Mutating a nanobody against an OmpA-like domain-containing protein from Alphaproteobacteria

Target sequence: MYFGFDKYNLTPEAQSVIDQIVAETNNALSVVGHTDTSGSNAYNQALGQRRADAVSNALTAQGKELCSAMSKGETDLAVATGDGVREPLNRRAVVAGC

Starting nanobody, numbered sequentially rather than by an antibody scheme: QVQLVESGGGSVQAGGSLRLSCVASGDTFRIRVFGWFRQAPGKEREGVAALSTRRGSTYYADSVKGRFTVSLDNAKNTVYLQMNSLKPEDTALYYCAASQFLLSGPLYYYFYHYWGQGTQVTVSA

Predicted structure:
């Protein structure tokens, strides 16, 4: 699921993804938060964690069990970019079975 | 952790064919849907074809129906896009995508979690 620039709030689209994941699986889940390359590594590590926390809190509110909720900041891009690049597809939280 | 690597892009004359490949690695047994997307400069990424891994159901954009075929080789963890009767408007960067969840819009990019780097397809008139 994806986020606005410098945002960690869940959009209606993100909430729809969470609701569908909750209905689709009984597995415990992990969450990894990510950022694009705009901003410092330290700032983006914290922003990625806020994204992971927002998603994990929504999952647990619907009764899901979590293995982990962590951040990789800007160190694991979905779309390769240079440093300092805004990229919507890199502003994400990834949910996976564990 | 799923990694996707596309190959098979290139230049071709209108009416020609190309086959794209996408090799998946990592936690591939959890993947429930593969998708092919494309993006032309200045445009949004659009869904082209998708394949459900459980039932083998396939989905196609209207603009490519009858010309493109998506398939999966489970033994090689490789998804293919056979593109026939190519047109100049098919020119784009083509991406493989995957999700661990089959959601209600298999051609909607927002429902995909893992992305490849893309492979360029150029179709000359």
């Amino acid at each position: 699921m994806y986020f606005g620039f410098d945002k960690y709030n869940l959009t209606p689209e993100a909430q729809s993804v969470i609701d569908q994941i909750v209905a689709e699986t009984n597995n415990a889940l992990s969450v990894v938060g990510h950022t694009d390359t705009s901003g410092s590594n330290a700032y983006n590590q914290a922003l990625g964690q806020r994204r992971a926390d927002a998603v994990s809190n929504a999952l647990t509110a619907q009764g899901k069990e979590l293995c982990s909720a962590m951040s990789k900041g800007e160190t694991d891009l979905a779309v390769a970019t240079g440093d300092g690049v805004r990229e919507p597809l890199n502003r994400r939280a990834v949910v996976a079975g564990c | 952790q799923v990694q996707l690597v596309e190959s098979g892009g290139g230049s071709v004359q209108a009416g020609g064919s190309l086959r794209l490949s996408c090799v998946a690695s990592g936690d591939t047994f959890r993947i429930r849907v593969f998708g092919w997307f494309r993006q032309a400069p200045g445009k949004e990424r659009e869904g082209v074809a998708a394949l459900s891994t459980r039932r083998g159901s396939t989905y196609y954009a209207d603009s490519v129906k009858g010309r493109f075929t998506v398939s999966l080789d489970n033994a090689k963890n490789t998804v293919y896009l056979q593109m026939n009767s190519l047109k100049p408007e098919d020119t784009a960067l083509y991406y493989c995508a995957a999700s661990q969840f089959l959601l209600s819009g298999p051609l909607y990019y927002y429902f995909y979690h893992y992305w490849g780097q893309g492979t360029q397809v150029t179709v000359s008139a």

All structures and binding effects described here were computed, and none was measured.

1. Y110→F, in the nanobody's CDR3, left predicted binding about the same as in the starting design, which remained the parent. The tyrosine had packed against target M1, Y2, E13, A14 and V17, and hydrogen-bonded to T11 and the backbone of Y2 and A14. Phenylalanine, which lacks the hydroxyl, kept the packing and lost those bonds. This suggested that the ring supplied most of the residue's value.

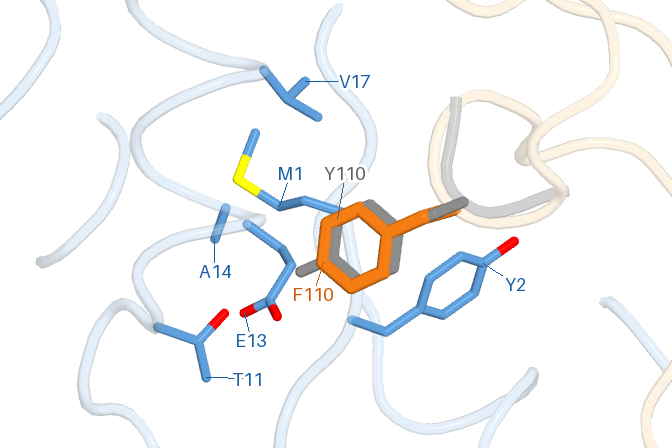
Y110→F, with the old side chain in gray, the new one in orange, and target M1, Y2, T11, E13, A14 and V17 in blue. Only one of the repeated predictions is pictured each time, with dashes for its possible hydrogen bonds; the discussion ignores those that don't recur across predictions.

2. F101→V, also in CDR3, came out level with the parent in the prediction and was not kept. Phenylalanine had rested on target I21, E24, T25 and V95, whereas the smaller valine only grazed T25 and V95. Binder R30 and Q100 also lost their contacts with target G97. However, binder L103 gained packing on target I21 and E24, as did binder Q1 on target D76, which may have offset the losses.

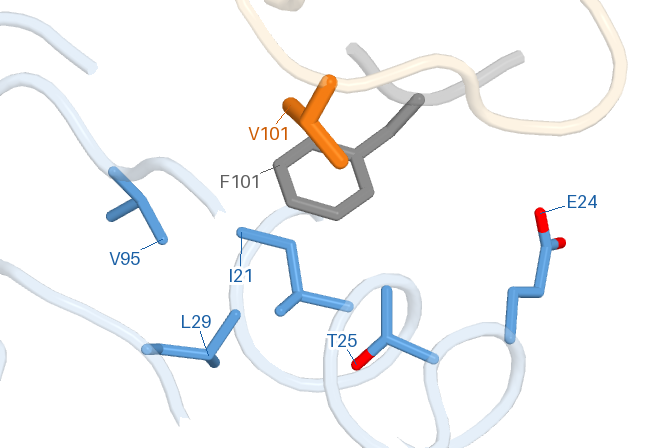
F101→V beside target I21, E24, T25 and V95.

3. F101→K + Y110→I was predicted to weaken binding greatly. The variant could not be placed reliably on the target, so its contacts were unknown. It put a charge where the parent had a ring against hydrophobic target I21 and V95, and removed another ring from the patch around target M1, Y2 and A14. Either change could have been costly, and this variant did not separate them.

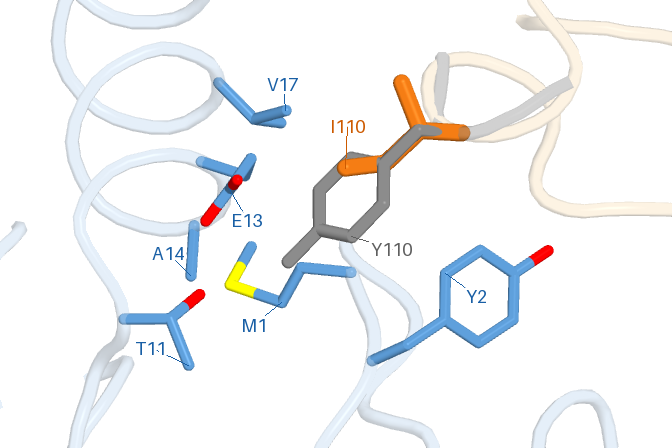
Y110→I overlaid on the parent's pose, with target M1, Y2, T11, E13, A14 and V17.

4. L102→F made no appreciable difference to predicted binding, and leucine stayed. This CDR3 residue only brushed target E24, both before and after the mutation. A larger hydrophobic side chain generally helps when it has a surface to bury against, and the ring apparently found little here.

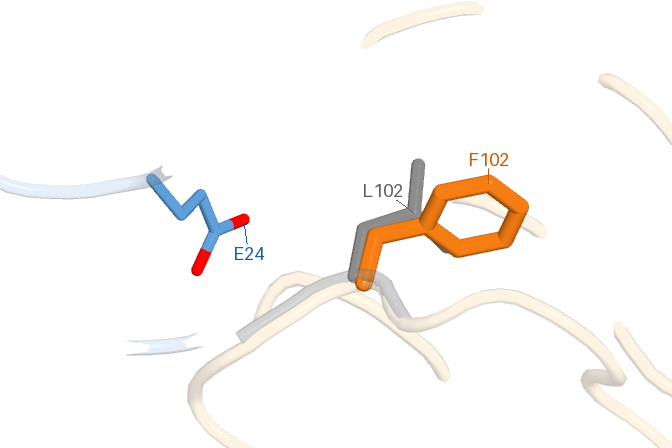
L102→F near target E24.

5. With L103→P, the variant came out far behind in the prediction. In the parent, this CDR3 leucine lay against V17 and Q20 on a target helix, while the proline variant had no dependable binding geometry. Proline has a shorter reach, restricts the backbone and lacks an amide hydrogen, so it may have disturbed both the packing and the shape of the loop.

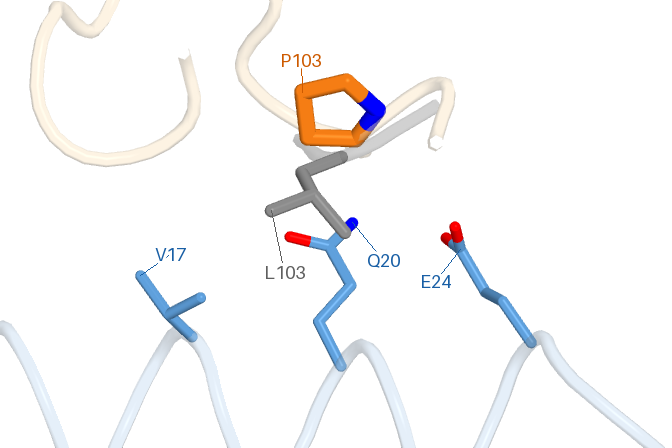
L103→P with target V17, Q20 and E24.

6. L103→I was predicted to weaken binding sharply. No convincing complex emerged to show what became of the leucine's contacts with target V17 and Q20. Isoleucine matches leucine in size and is similarly hydrophobic, but it branches closer to the backbone. The likely lesson was that this position depended on side-chain shape, and hydrophobicity alone was not enough.

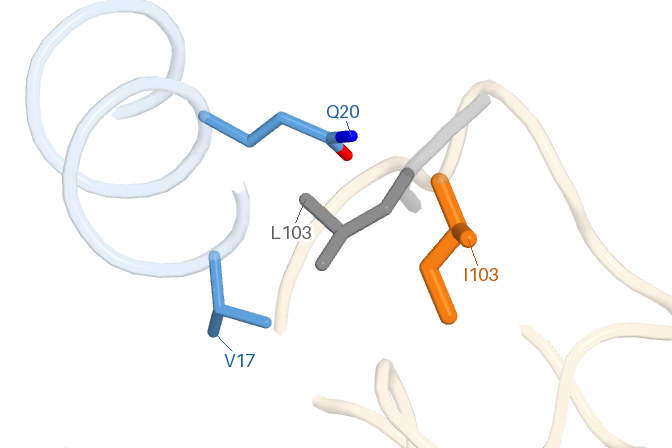
L103→I next to target V17 and Q20.

7. Y110→N fell far behind the parent in the prediction, and the nanobody's placement became uncertain. Asparagine can form hydrogen bonds, but it is too small and polar to reproduce a ring's broad contact with target M1, Y2, E13, A14 and V17. Since phenylalanine had been tolerated, the loss of aromatic packing was the most plausible cause.

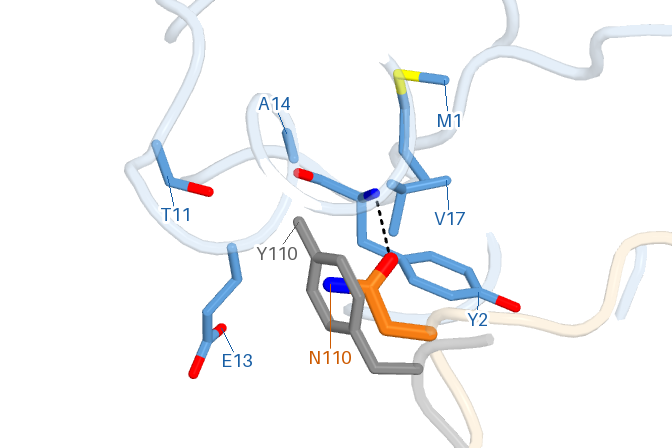
Y110→N among target M1, Y2, T11, E13, A14 and V17.

8. F101→L was predicted to strengthen binding, and this variant became the parent. Leucine kept the packing on target I21 and V95, gave up E24 and T25, and added A96. Nearby, binder L103 shifted from target Q20 to I21, and binder S104 gained backbone and side-chain hydrogen bonds to target E24. Binder R30 and Q100 lost their contacts with target G97. Leucine may have filled the hydrophobic patch better than valine while letting the loop settle against the helix more comfortably than phenylalanine did.

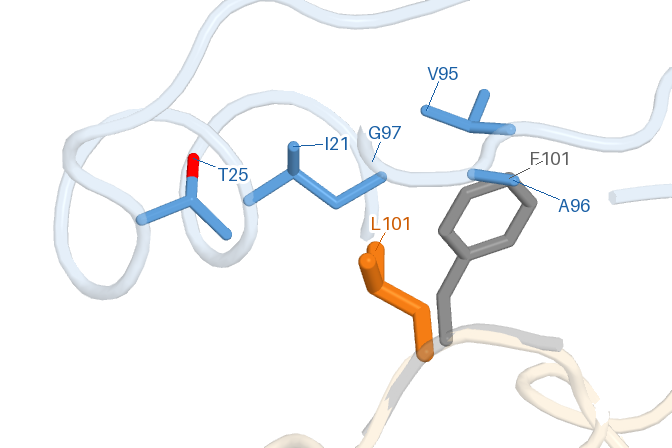
F101→L, with the earlier binder overlaid on the new pose, beside target I21, T25, V95, A96 and G97.

9. L103→R + S104→D came out far behind the new parent in the prediction, with no trustworthy pose to inspect. In the parent, binder L103 packed on target I21 and E24, and its CDR3 neighbor S104 hydrogen-bonded to target Q20 and E24. Arginine brought a charge to a partly hydrophobic contact, and aspartate could have been repelled by target E24. The loss could not be assigned to either mutation alone.

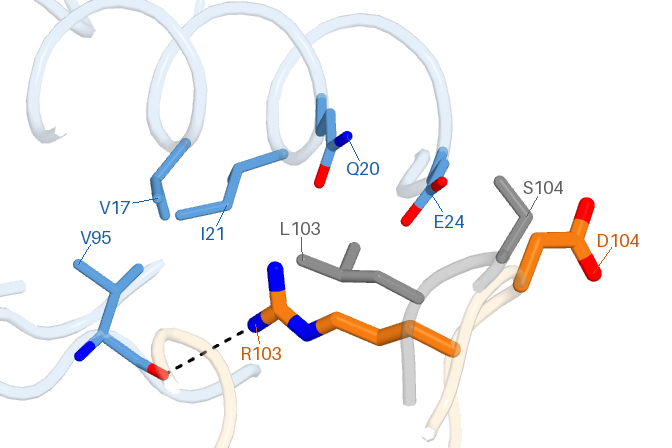
L103→R + S104→D with target V17, Q20, I21, E24 and V95.

10. R30→G, in CDR1, left the prediction essentially unchanged and was not carried forward. The arginine had touched target G97 in the starting design, but it had no stable target contact in the current parent, and glycine made none either. Removing the side chain therefore seemed to take nothing from the interface.

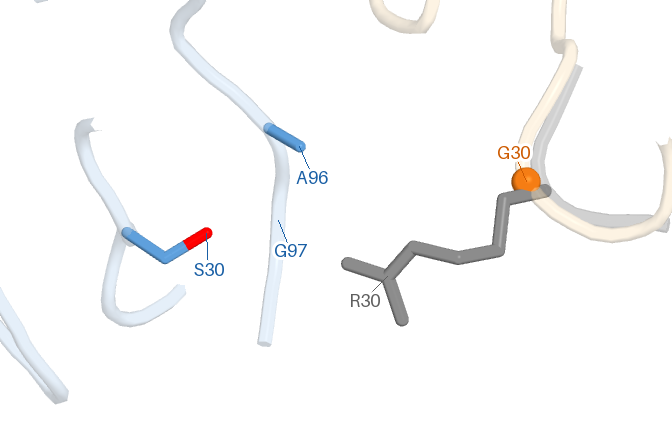
R30→G with target S30, A96 and G97.

11. S104→K + Y110→F finished about even with the parent in the prediction, so neither mutation was kept. Lysine preserved the hydrogen bonds from the binder backbone to target Q20 and E24, and it packed on E24 in place of making serine's side-chain bonds. Its positive charge may also have suited that acidic neighbor. Phenylalanine again retained the ring's packing while dropping the bonds to target T11 and the Y2 backbone, consistent with a dispensable hydroxyl.

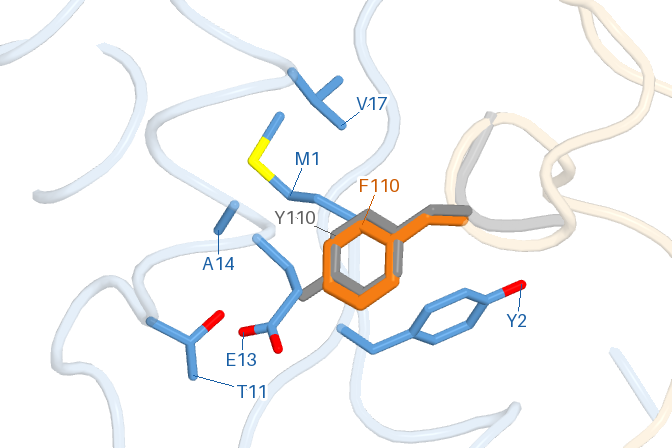
Y110→F against target M1, Y2, T11, E13, A14 and V17.

12. Y108→F + Y114→L, both in CDR3, came out ahead in the prediction and gave the next parent. Binder position 108 made only glancing contact with target E13 and V17, whichever ring it carried. At 114, tyrosine's hydrogen bond to target D76 gave way to a light touch between leucine and target A78. Binder Y110 also lost its bond to the target Y2 backbone. These contacts did not explain the gain, and neither mutation was tested alone.

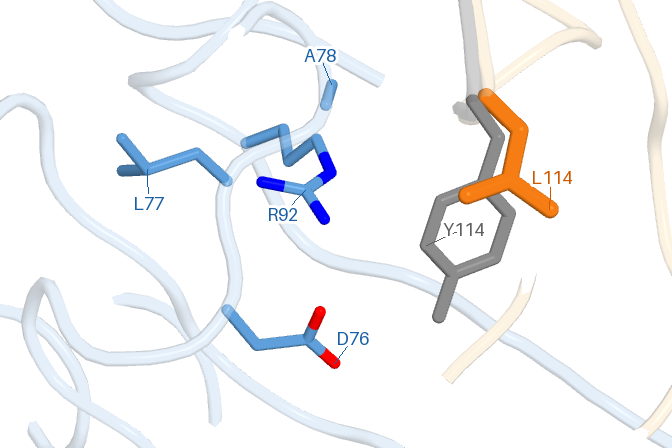
Y114→L near target D76, L77, A78 and R92.

13. For L103→M, the prediction was weaker binding, and leucine was retained. Methionine kept the parent's packing on target Q20 and I21 and also reached E24, so lost contacts did not account for the result. Its flexible, unbranched chain may have cost more to hold in place or fitted the helix less snugly. Touching more of the target did not in itself make a better design.

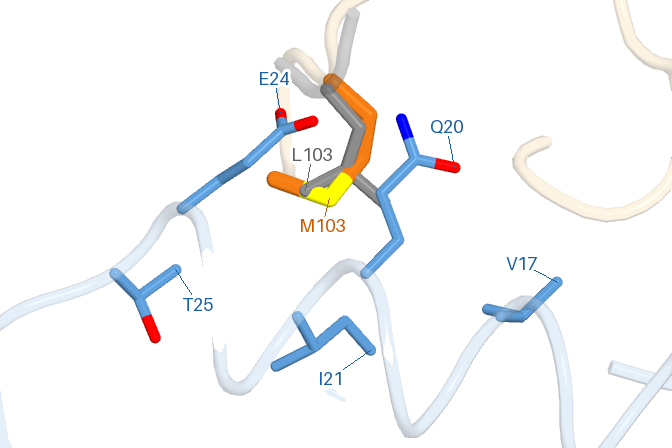
L103→M alongside target V17, Q20, I21, E24 and T25.

14. S104→A was predicted to weaken binding severely. Serine had bonded to target Q20 and E24 through both its backbone and its side chain, and without its hydroxyl the variant had no well-defined pose. Yet lysine had been tolerated here in an earlier parent, alongside Y110→F. One reading that fitted both results was that the side chain had to engage the helix, by hydrogen bonding or by packing on target E24, and alanine could do little of either.

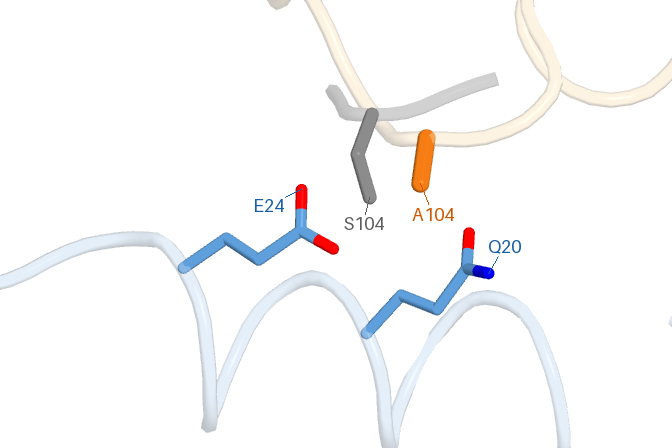
S104→A facing target Q20 and E24.

15. L101→Y put the variant far behind in the prediction and left its interface unresolved. Leucine had sat against target I21, V95 and A96, a nonpolar patch where a helix meets a strand. Size alone was an incomplete explanation, because the starting design had accommodated phenylalanine. Tyrosine's hydroxyl adds both length and polarity, and it may have lacked room or a bonding partner there.

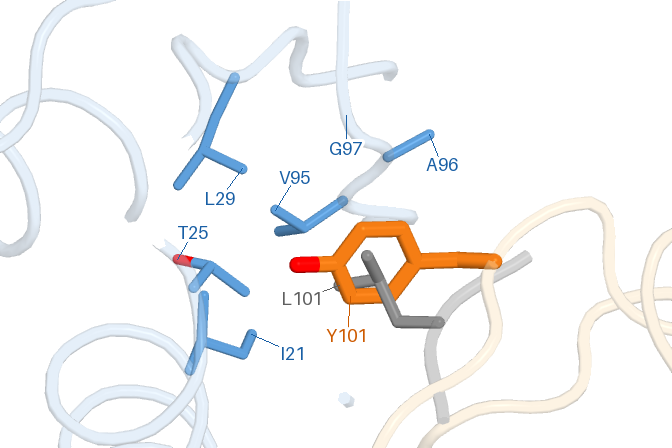
L101→Y with target I21, T25, L29, V95, A96 and G97.

16. L101→R + Y112→S was predicted to weaken binding by a large margin, and no reliable contacts could be read. Arginine probably suited target I21, V95 and A96 poorly, echoing the earlier variant with lysine at 101. Binder Y112, in CDR3, had bonded to target Y2 through its backbone, which serine could do in principle, although the ring might have supported the loop. The share of each mutation remained unknown.

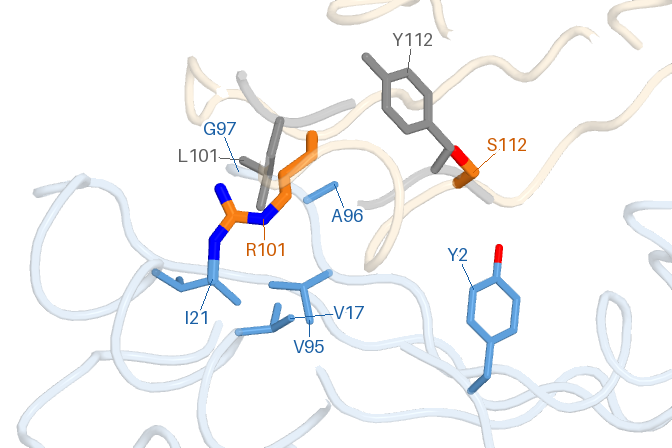
L101→R + Y112→S with target Y2, V17, I21, V95, A96 and G97.

17. F111→Q, in CDR3, came out ahead of the parent in the prediction and was kept. Phenylalanine had packed on target V17 and Q20, whereas glutamine hydrogen-bonded to Q20. Elsewhere, binder Q1 lost its packing on target D76, binder Y110 no longer packed on target V17, and framework W115 lost a backbone bond with target A78. Glutamine's amide can both donate and accept hydrogen bonds, so it may have been a better partner for target Q20 than the ring was.

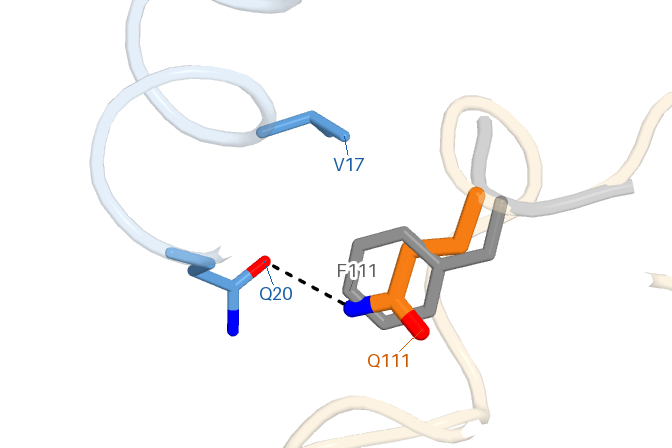
F111→Q beside target V17 and Q20.

The best design overall carried F101→L + Y108→F + F111→Q + Y114→L. It came out far ahead of the starting nanobody in the prediction, with a confidently modelled interface.

Final sequence: QVQLVESGGGSVQAGGSLRLSCVASGDTFRIRVFGWFRQAPGKEREGVAALSTRRGSTYYADSVKGRFTVSLDNAKNTVYLQMNSLKPEDTALYYCAASQLLLSGPLFYYQYHLWGQGTQVTVSA

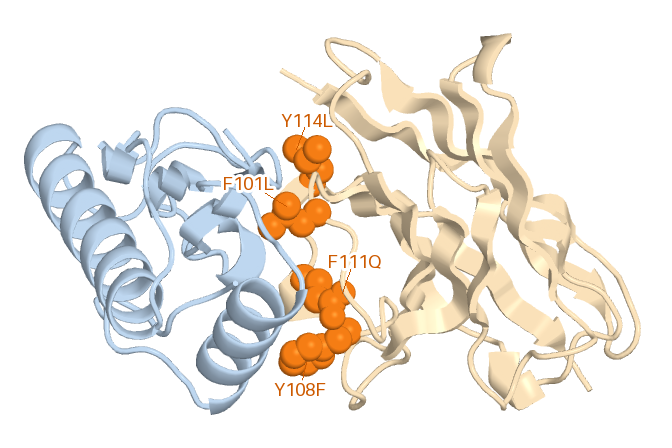
The whole final complex, with the target in pale blue, the binder in pale orange and the side chains that differ from the start as orange spheres.

Against this target, the predictions favored a CDR3 that covered the helix face from E13 to E24, the strand around V95, and the N-terminal M1 and Y2. Binder position 101 did best with leucine, a medium-sized hydrophobic residue, against target I21, V95 and A96. Position 103 preferred leucine to every replacement tried, and ended up packed on target Q20 and I21. Position 110 called for an aromatic ring, either tyrosine or phenylalanine, against target M1, Y2, E13 and A14.

The polar part of the helix favored hydrogen-bonding partners, with binder S104 engaging target Q20 and E24 and binder Q111 engaging Q20. In the final model, binder F108 also packed on target E13 and V17, while binder Y109 and W115 met target Y2 and L89. The backbones of binder Y112 and H113 bonded to target Y2 and R92, respectively. Binder F108 and L114 were supported only as a pair, and the changes tried at 30 and 102 mattered little.

The predictions argued against tyrosine at binder position 101, proline, isoleucine or methionine at 103, alanine at 104 and asparagine at 110. Positive charges at 101 or 103, aspartate at 104, isoleucine at 110 and serine at 112 also appeared in variants that fell far behind, but only in combination, so the case against each was less certain.